Q: The target is a Crp/Fnr family transcriptional regulator from unclassified Elusimicrobiota.

Target sequence: MDLKLLRRIHFLNALPPAELKRIARLAREQDFRAGETIFVKAESGGRMFIVSSGRVRIFTNSSAKKRKTFAYLSPGDFFGEMALVDGHTRSASAQAVEDSRLVVIRKSDFKGLLLSDPKLTFFLLRTVSERLRQANEEIENLLFRNMLGRVSGTLNGLVRRGRKFRGGILLKDHFTQQELADMVGTTREPLSRAISTLRRAQIIDMHHGHYFIRNPRRLSDLCHPIPS

Starting minibinder: SKEEELFREFQEVLDPLLENLKNARNPETEKETLFYIDLLFRVAIRHSKDPQRAFDYVKKRFKEMGLNSPESQKLLRNLRELAKER

Structure prediction before any mutation:
């Protein structure tokens, strides 16, 4: 396989030339037309793929013929890497969404290459480690955004028992953060972070020990999750 | 030396994976991270003259970082056996 083509793949361009040449000896190119299936869910996986050109969709069909797209992959993206895990079948389907060229490596060749070449293995594991770090941060951000929505919804439900005050709503009841955490179904620490966020954004405040909803419209907007 | 460079790179790759293990928020992320630590260790000891040193470092880091989950401890036991087989 041509080294110039492999170098244009962005996750490979940081590899030393010797490791890149080893991949080039084991890799094959395969073309897929727009709409062509690369593999299907539950198929045994003997290959991993790197997108050289075109675009690939990762998806599953649920019952009732609905499709759920998990990702679109562009040149430089790789997929099917779980092929390194013995006994795993494909967890999703892959399809070319436009005319695509893929770099294809057999699982056995790639596993053998990783075991024999610690520089390549360490490079790939650094890349995977950074992807895992980013995925963990995204999950944490989604959990916090969900907590903001739950806290906002609970406070918004209490507005009906409040009174108008300075363009907002002053809640009649006193609530400790622990009491609000219990109403939300969470612990004190994530609740405290959510309250602090709402106060910094000037959506809520405190007035003589009562929660004050300074901006009821913005509070209501946060009750609806942002679509992904 | 080549041996010392290998061990240093092993440590540099291992430490971020251990942070990811500590920070994992769900079982799938934990399982995936444990798999990559296993792969790293297998490659490292395959090319090392002192697999026990690699295991001793992993054991030390698990202890320092409080990696006490049943799955983490199961991995640690498996790595000990791999090091002994060398």
């Amino acid at each position: 396989m041509d080294l110039k083509l492999l170098r244009r793949i962005h996750f490979l361009n940081a590899l030393p030339p010797a490791e890149l040449k080893r991949i080039a000896r084991l890799a094959r190119e395969q073309d897929f037309r727009a709409g062509e299936t690369i593999f299907v869910k539950a198929e045994s996986g003997g290959r991993m793929f790197i997108v050289s050109s075109g675009r690939v969709r990762i998806f599953t069909n649920s019952s009732a013929k609905k499709r759920k797209t998990f990702a679109y992959l562009s040149p430089g993206d790789f997929f099917g890497e779980m092929a390194l895990v013995d006994g795993h079948t494909r967890s999703a389907s892959a399809q070319a969404v436009e005319d695509s060229r893929l770099v294809v490596i057999r699982k056995s060749d790639f596993k053998g290459l990783l075991l024999s070449d610690p520089k390549l293995t360490f490079f790939l594991l650094r890349t995977v480690s950074e992807r895992l770090r980013q995925a963990n941060e995204e999950i944490e951000n989604l959990l916090f955004r969900n907590m903001l929505g739950r806290v906002s919804g609970t406070l918004n439900g209490l507005v009906r028992r409040g009174r108008k005050f300075r363009g907002g709503i002053l809640l009649k009841d006193h609530f400790t953060q622990q009491e609000l955490a219990d109403m939300v179904g969470t612990t004190r620490e994530p609740l405290s972070r959510a309250i602090s966020t709402l106060r910094r954004a000037q959506i809520i405040d405190m007035h003589h020990g009562h929660y004050f909803i300074r901006n009821p419209r913005r509070l209501s907007d946060l009750c609806h999750p942002i679509p992904s | 030396s080549k041996e010392e460079e290998l061990f240093r790179e092993f440590q540099e790759v291992l430490d971020p994976l251990l942070e990811n293990l500590k920070n994992a928020r769900n079982p799938e992320t934990e399982k995936e991270t444990l798999f990559y630590i296993d792969l790293l260790f297998r490659v490292a000891i395959r090319h090392s003259k002192d697999p026990q040193r690699a295991f001793d470092y992993v054991k030390k880091r698990f202890k320092e970082m409080g990696l006490n989950s049943p799955e983490s401890q199961k991995l640690l036991r498996n790595l000990r056996e791999l090091a002994k087989e060398r």

A: Every structure and outcome here is a computed prediction, with no lab measurement behind it.

Q: Does the pair L6I and N20D improve or worsen binding to the target?

A: Neither; it looks neutral in the prediction, so the starting design remains the parent, the best so far. In the binder's first helix, Ile6 rests against target Phe122 as Leu6 does. Asp20 keeps a hydrogen bond to target Ser129 and contact with Leu132, but gives up Asn20's bond to the Ser129 backbone and its contact with Arg133.

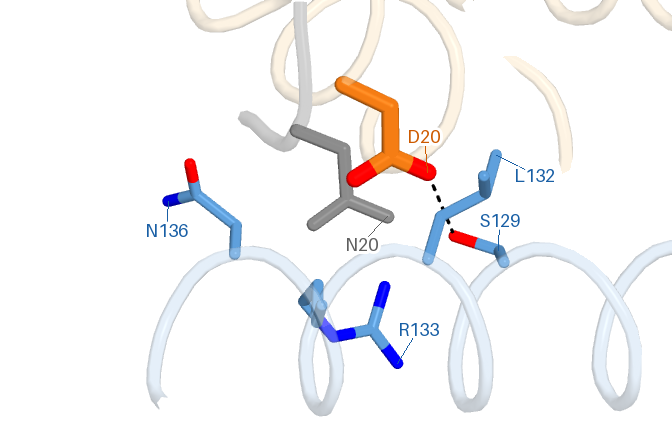
N20D near target Ser129, Leu132 and Arg133, with the old side chain gray, the new one orange and target residues blue. Only one of the repeated predictions is pictured each time, with dashes for its possible hydrogen bonds; the discussion ignores those that don't recur across predictions.

Q: Should the mutant with L17Q and N20S be considered a downgrade from the parent?

A: Yes, a predicted downgrade, and it is set aside. Binder Leu17, also in the first helix, lies against target Ser129; Gln17 instead hydrogen-bonds to that serine and the Leu125 backbone. The short Ser20 loses the asparagine's bonds and only grazes the target. The new polar contacts may not repay what is lost, though either mutation could be responsible.

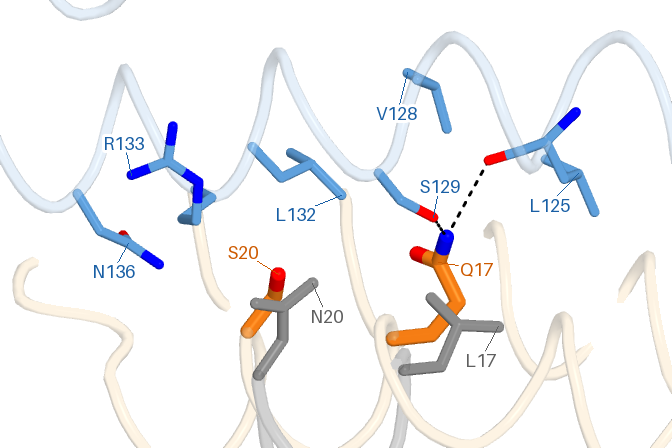
L17Q and N20S beside target Leu125, Ser129, Leu132 and Arg133.

Q: Does N20D alone bind better or worse than the parent?

A: Neither; predicted binding is about the same, and the parent stays. Binder Asp20 again holds target Ser129 and Leu132 while losing the backbone bond and the Arg133 contact. Those two interactions appear dispensable, at least when a similarly sized side chain keeps the rest.

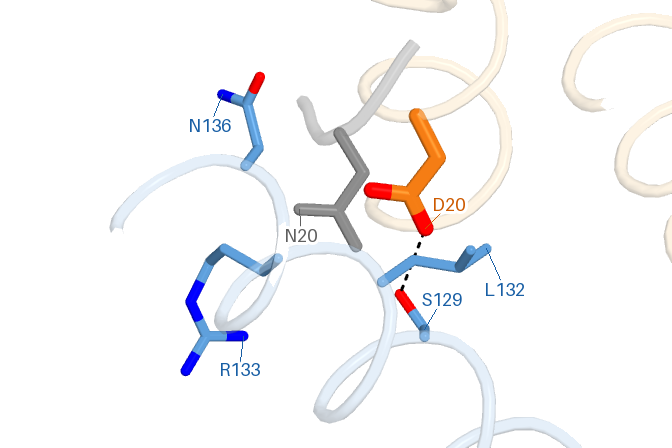
N20D with target Ser129, Leu132, Arg133 and Asn136.

Q: Is binding better after N20Y and H47R, or not?

A: It is predicted to be far worse, and neither is kept. In the parent, Asn20 bonds to target Ser129, while His47, in the binder's second helix, bonds to the backbone of target Leu115 and touches Ser116 and Pro118. The mutant cannot be placed reliably on the target, so its contacts are unknown. Both replacements are larger, but crowding is only a guess.

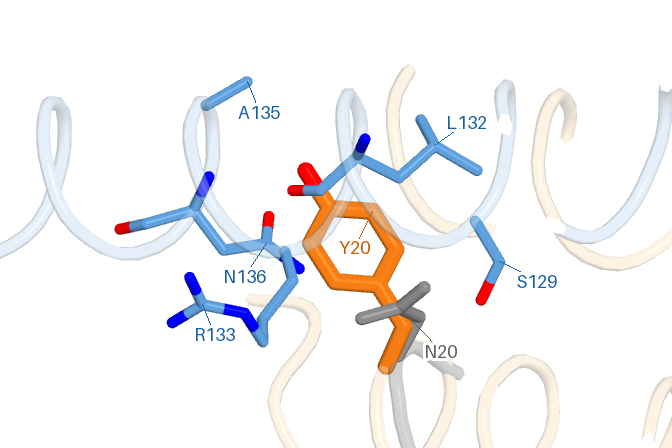
N20Y laid onto the parent's pose, near target Ser129, Leu132 and Arg133.

Q: Is the R42E mutant an improvement over the parent?

A: Yes, a predicted improvement, and it becomes the parent. Arg42, in the binder's second helix, has no lasting contact with the target, whereas Glu42 settles against target Leu115. Glutamate's methylene groups can pack against a leucine, which may explain the gain. The charge reversal could also matter, although no salt bridge appears.

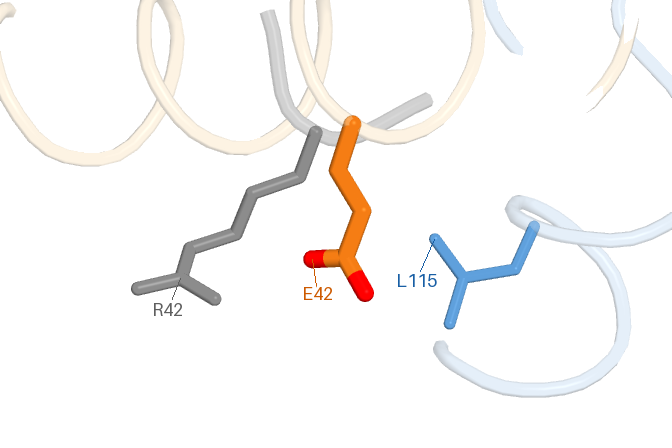
R42E beside target Leu115.

Q: What do E28Q and H47A do to the strength of the complex?

A: Nothing notable in the prediction, so the parent is unchanged. In the binder's second helix, Gln28 forms a hydrogen bond to target His88, which Glu28 only brushes. Ala47 still touches target Pro118 but loses the histidine's Ser116 contact and bond to the Leu115 backbone. A gain and a loss may cancel, or both may be minor.

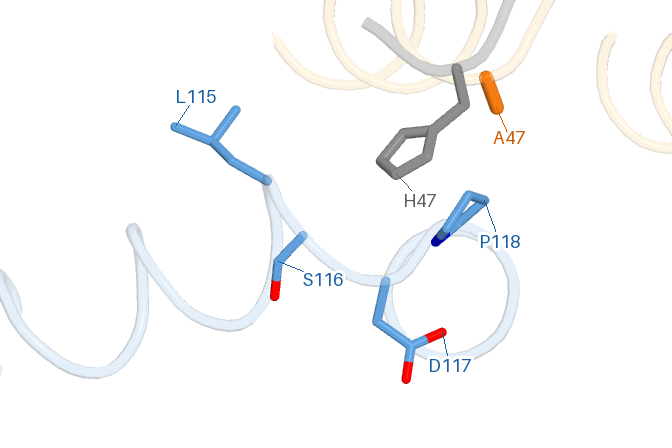
H47A near target Leu115, Ser116 and Pro118.

Q: Can you tell me whether R46K improves or worsens binding?

A: Neither; it is modelled as neutral, and Arg46 stays. Either side chain reaches from the binder's second helix to target Leu115. Both offer a long hydrocarbon stem with a positive tip, which probably makes them interchangeable here.

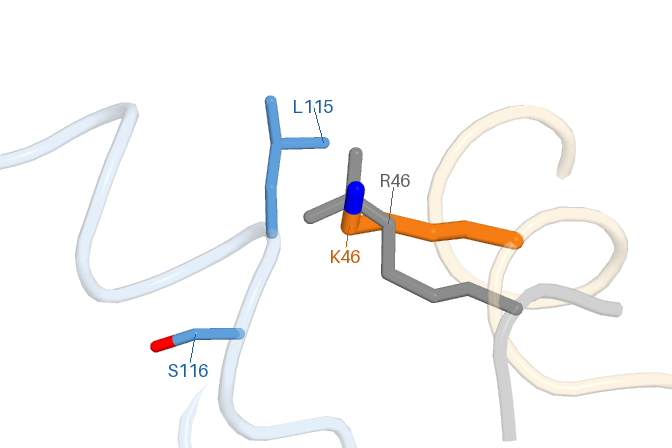
R46K with target Leu115 and Ser116.

Q: Would the mutant with L39W and E42M count as a downgrade?

A: Yes, a computed downgrade, and it is dropped. Leu39, in the binder's second helix, only skims target Leu114, Leu115 and Leu125, while the larger Trp39 presses against Met82, Lys111 and Leu114. Binder Met42 touches target Leu115 as Glu42 does, and binder Glu32 loses contact with target Met82. The tryptophan may disturb the fit, or the glutamate's charge may be missed; this pair cannot separate the two.

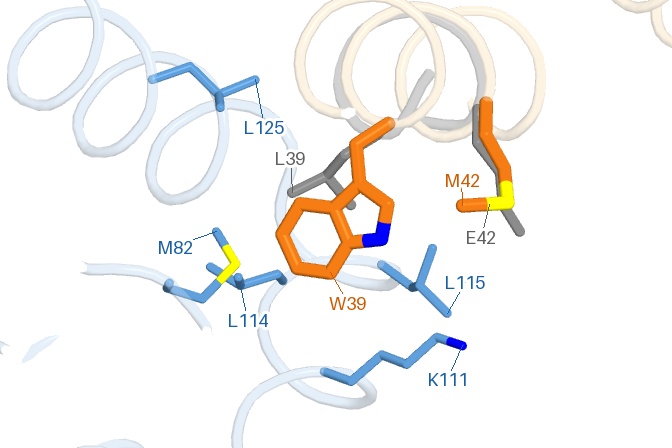
L39W and E42M among target Met82, Lys111, Leu114 and Leu115.

Q: I'm deciding whether to order N23R. Does it bind better or worse than the parent?

A: Neither; it is expected to bind about as well, and is not carried forward. Asn23, in the binder's first helix, hardly reaches target Asn136. Arg23 lies against it and forms a salt bridge with target Glu140. The cost of shedding water and fixing a flexible side chain may offset that attraction.

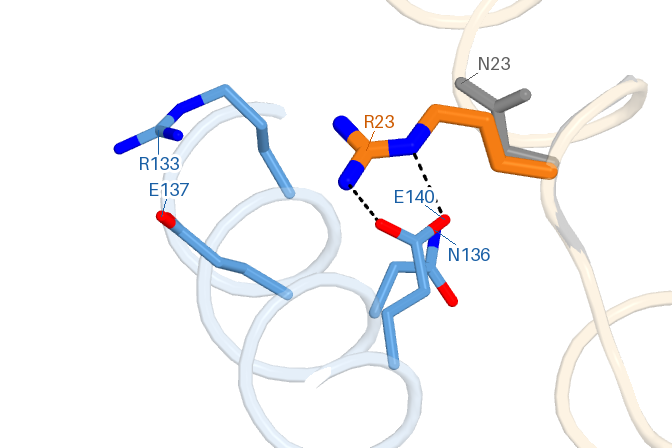
N23R near target Asn136 and Glu140.

Q: Is binding better after L17R and R25N?

A: No, predicted binding is far worse, and the parent stands. Binder Arg17 trades leucine's packing against target Ser129 for a hydrogen bond. In the loop between the binder's first two helices, Arg25 touches target Ile139 and pairs with Glu140, whereas Asn25 makes no stable contact. Binder Asn20 also loses its bond to the Ser129 backbone. Releasing the loop and putting a charge at position 17 are both plausible causes.

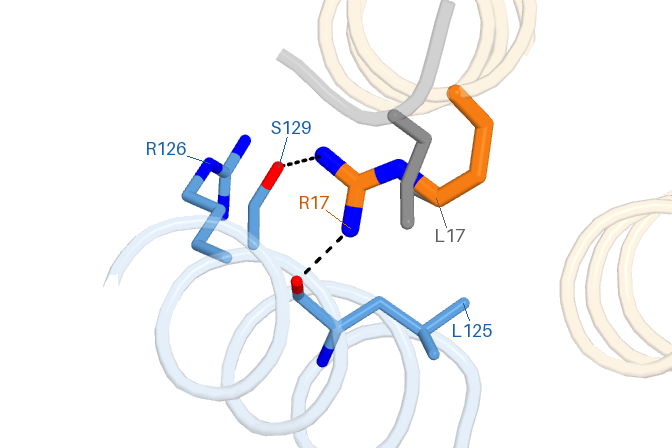
L17R beside target Leu125, Arg126 and Ser129.

Q: Is the mutant with R25L and T29L an improvement?

A: Yes, a modelled improvement, and both mutations join the parent. Binder Leu25 gives up the salt bridge but nestles against target Asn136, Ile139 and Glu140. In the second helix, Thr29 scarcely meets target Leu132 and Asn136, while Leu29 covers Ala135, Asn136 and Ile139. The backbones of binder Leu25 and Asn23 also bond to Asn136. Together, the leucines seem to give this part of the target a snug nonpolar partner.

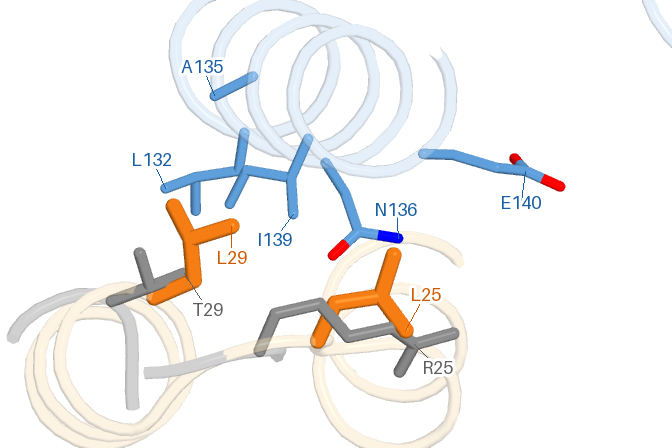
R25L and T29L with target Ala135, Asn136, Ile139 and Glu140.

Q: What does N20Q do to the strength of the complex?

A: Nothing notable is predicted, so Asn20 stays. Binder Gln20 keeps the packing against target Leu132 and Arg133, while its hydrogen bond moves from the backbone of Ser129 to that of Arg133. The longer amide apparently swaps one partner for a comparable one.

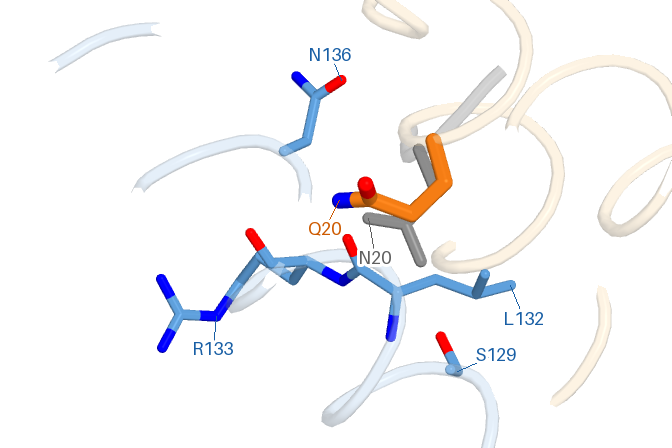
N20Q near target Ser129, Leu132 and Arg133.

Q: Do P16L and Y36F improve or worsen binding?

A: They improve predicted binding, and this mutant becomes the parent. Phe36, in the binder's second helix, keeps tyrosine's contacts with target Met82, Leu125 and Val128 and adds Val85. Removing the hydroxyl plausibly suits that hydrophobic patch. Position 16 has only glancing contact either way, but replacing proline may steady the first helix, where binder Phe10 now meets target Phe122. Neither mutation can take the credit alone.

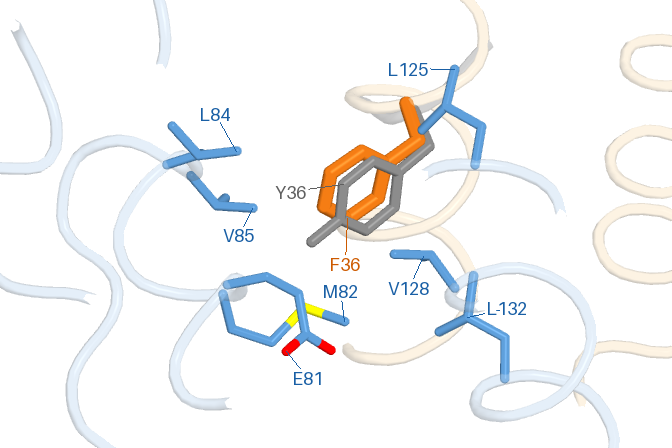
Y36F among target Met82, Val85, Leu125 and Val128.

Q: Should I consider the mutant with L25Y and R46M a downgrade?

A: Yes, the prediction is a downgrade, and neither is retained. Binder Tyr25 keeps the backbone bond to target Asn136, bonds to Glu140 and reaches Leu143, but loses leucine's packing against Asn136 and Ile139. Binder Met46 touches target Leu115 as arginine does, while binder Phe10 loses target Phe122. Since position 46 tolerates lysine, the tyrosine is the likelier cause, though it is not isolated.

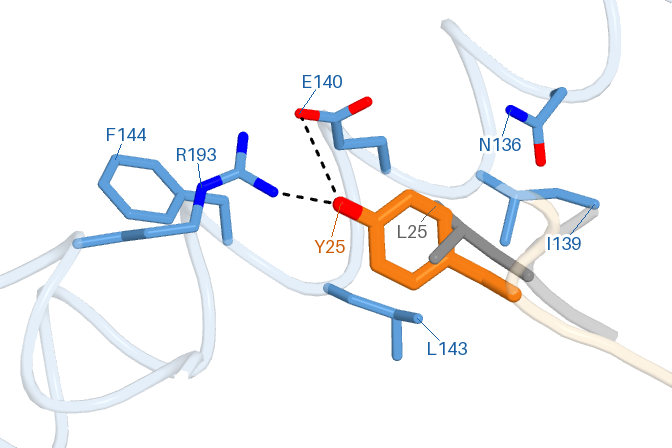
L25Y beside target Asn136, Ile139, Glu140 and Leu143.

Q: Does the mutant with N20R and P27A bind better or worse than the parent?

A: Neither; computed binding is about the same, so the parent holds. Binder Arg20 preserves the hydrogen bonds to target Ser129 and adds contact with Leu132, but brings its positive charge close to target Arg133, perhaps cancelling any benefit. Position 27, in the binder's second helix, makes no consistent target contact as proline or alanine.

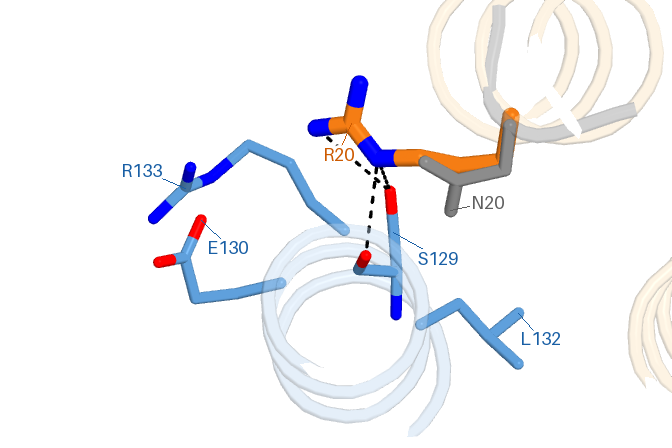
N20R with target Ser129, Leu132 and Arg133.

Q: Is binding better after V13F and V43Y, or not?

A: It is far worse in the prediction, and both valines stay. In the binder's first helix, Phe13 keeps target Phe122 and Arg126 but loses Leu125. In the second, Tyr43 adds target Phe122 to valine's contacts with Leu115, Pro118 and Thr121. Elsewhere, binder Glu12 loses its salt bridge to target Arg126, and binder Phe10 and Phe36 lose target Phe122 and Val85, respectively. The large rings may wedge the helices out of position, despite new contacts with target Leu132.

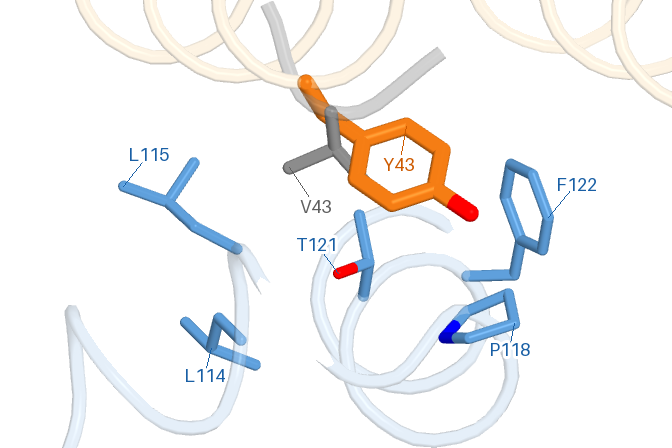
V43Y near target Leu115, Pro118, Thr121 and Phe122.

Q: Is R46N an improvement over the parent?

A: No, it is predicted to be on par, and is not adopted. The shorter binder Asn46 nearly loses arginine's contact with target Leu115, and binder His47 shifts its hydrogen bond from the backbone of target Leu115 to that of Ser116. Packing from position 46 seems to contribute little.

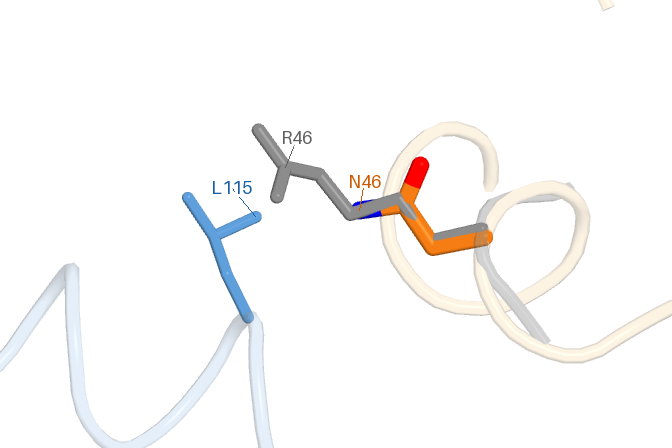
R46N beside target Leu115.

Q: Which design is best overall?

A: The one carrying P16L, R25L, T29L, Y36F and R42E. It is predicted to bind far better than the start, with a confidently modelled interface.

Final sequence: SKEEELFREFQEVLDLLLENLKNALNPELEKETLFFIDLLFEVAIRHSKDPQRAFDYVKKRFKEMGLNSPESQKLLRNLRELAKER

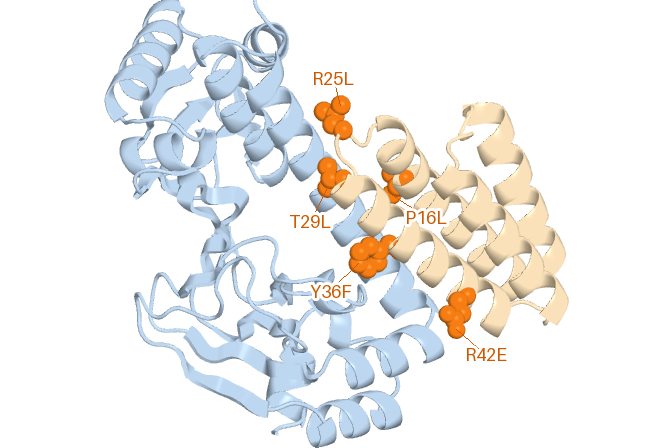
The final complex, with the target pale blue, the binder pale orange and side chains that differ from the start as orange spheres.

Q: What does this target want from a binder?

A: The predictions favor closely fitted nonpolar packing. Binder Leu6, Phe10, Val13 and Leu40 gather around target Phe122, and binder Val43 sits by target Leu115 and Pro118. The binder's Phe35 and Phe36 cover the patch around target Val85, with Phe36 favored alongside leucine in place of Pro16. Leucines at binder positions 25 and 29 together suit target Asn136 and Ile139, and glutamate is preferred to arginine at 42.

Polar contacts complete the interface: binder Glu9 and Glu12 pair with target Arg126, binder Glu28 and Glu32 bond to target His88, and binder Asn20 bonds to target Ser129. Position 20 accepts several side chains that keep a hydrogen bond, and position 46 is also tolerant.

The changes to avoid all come from paired mutations, so individual blame is uncertain. The predictions disfavor large rings at binder positions 13 and 43, and mutants carrying Tyr20 with Arg47, Trp39, Tyr25, Asn25 or a polar replacement for Leu17. An extra hydrogen bond or salt bridge is not enough by itself to promise better predicted binding.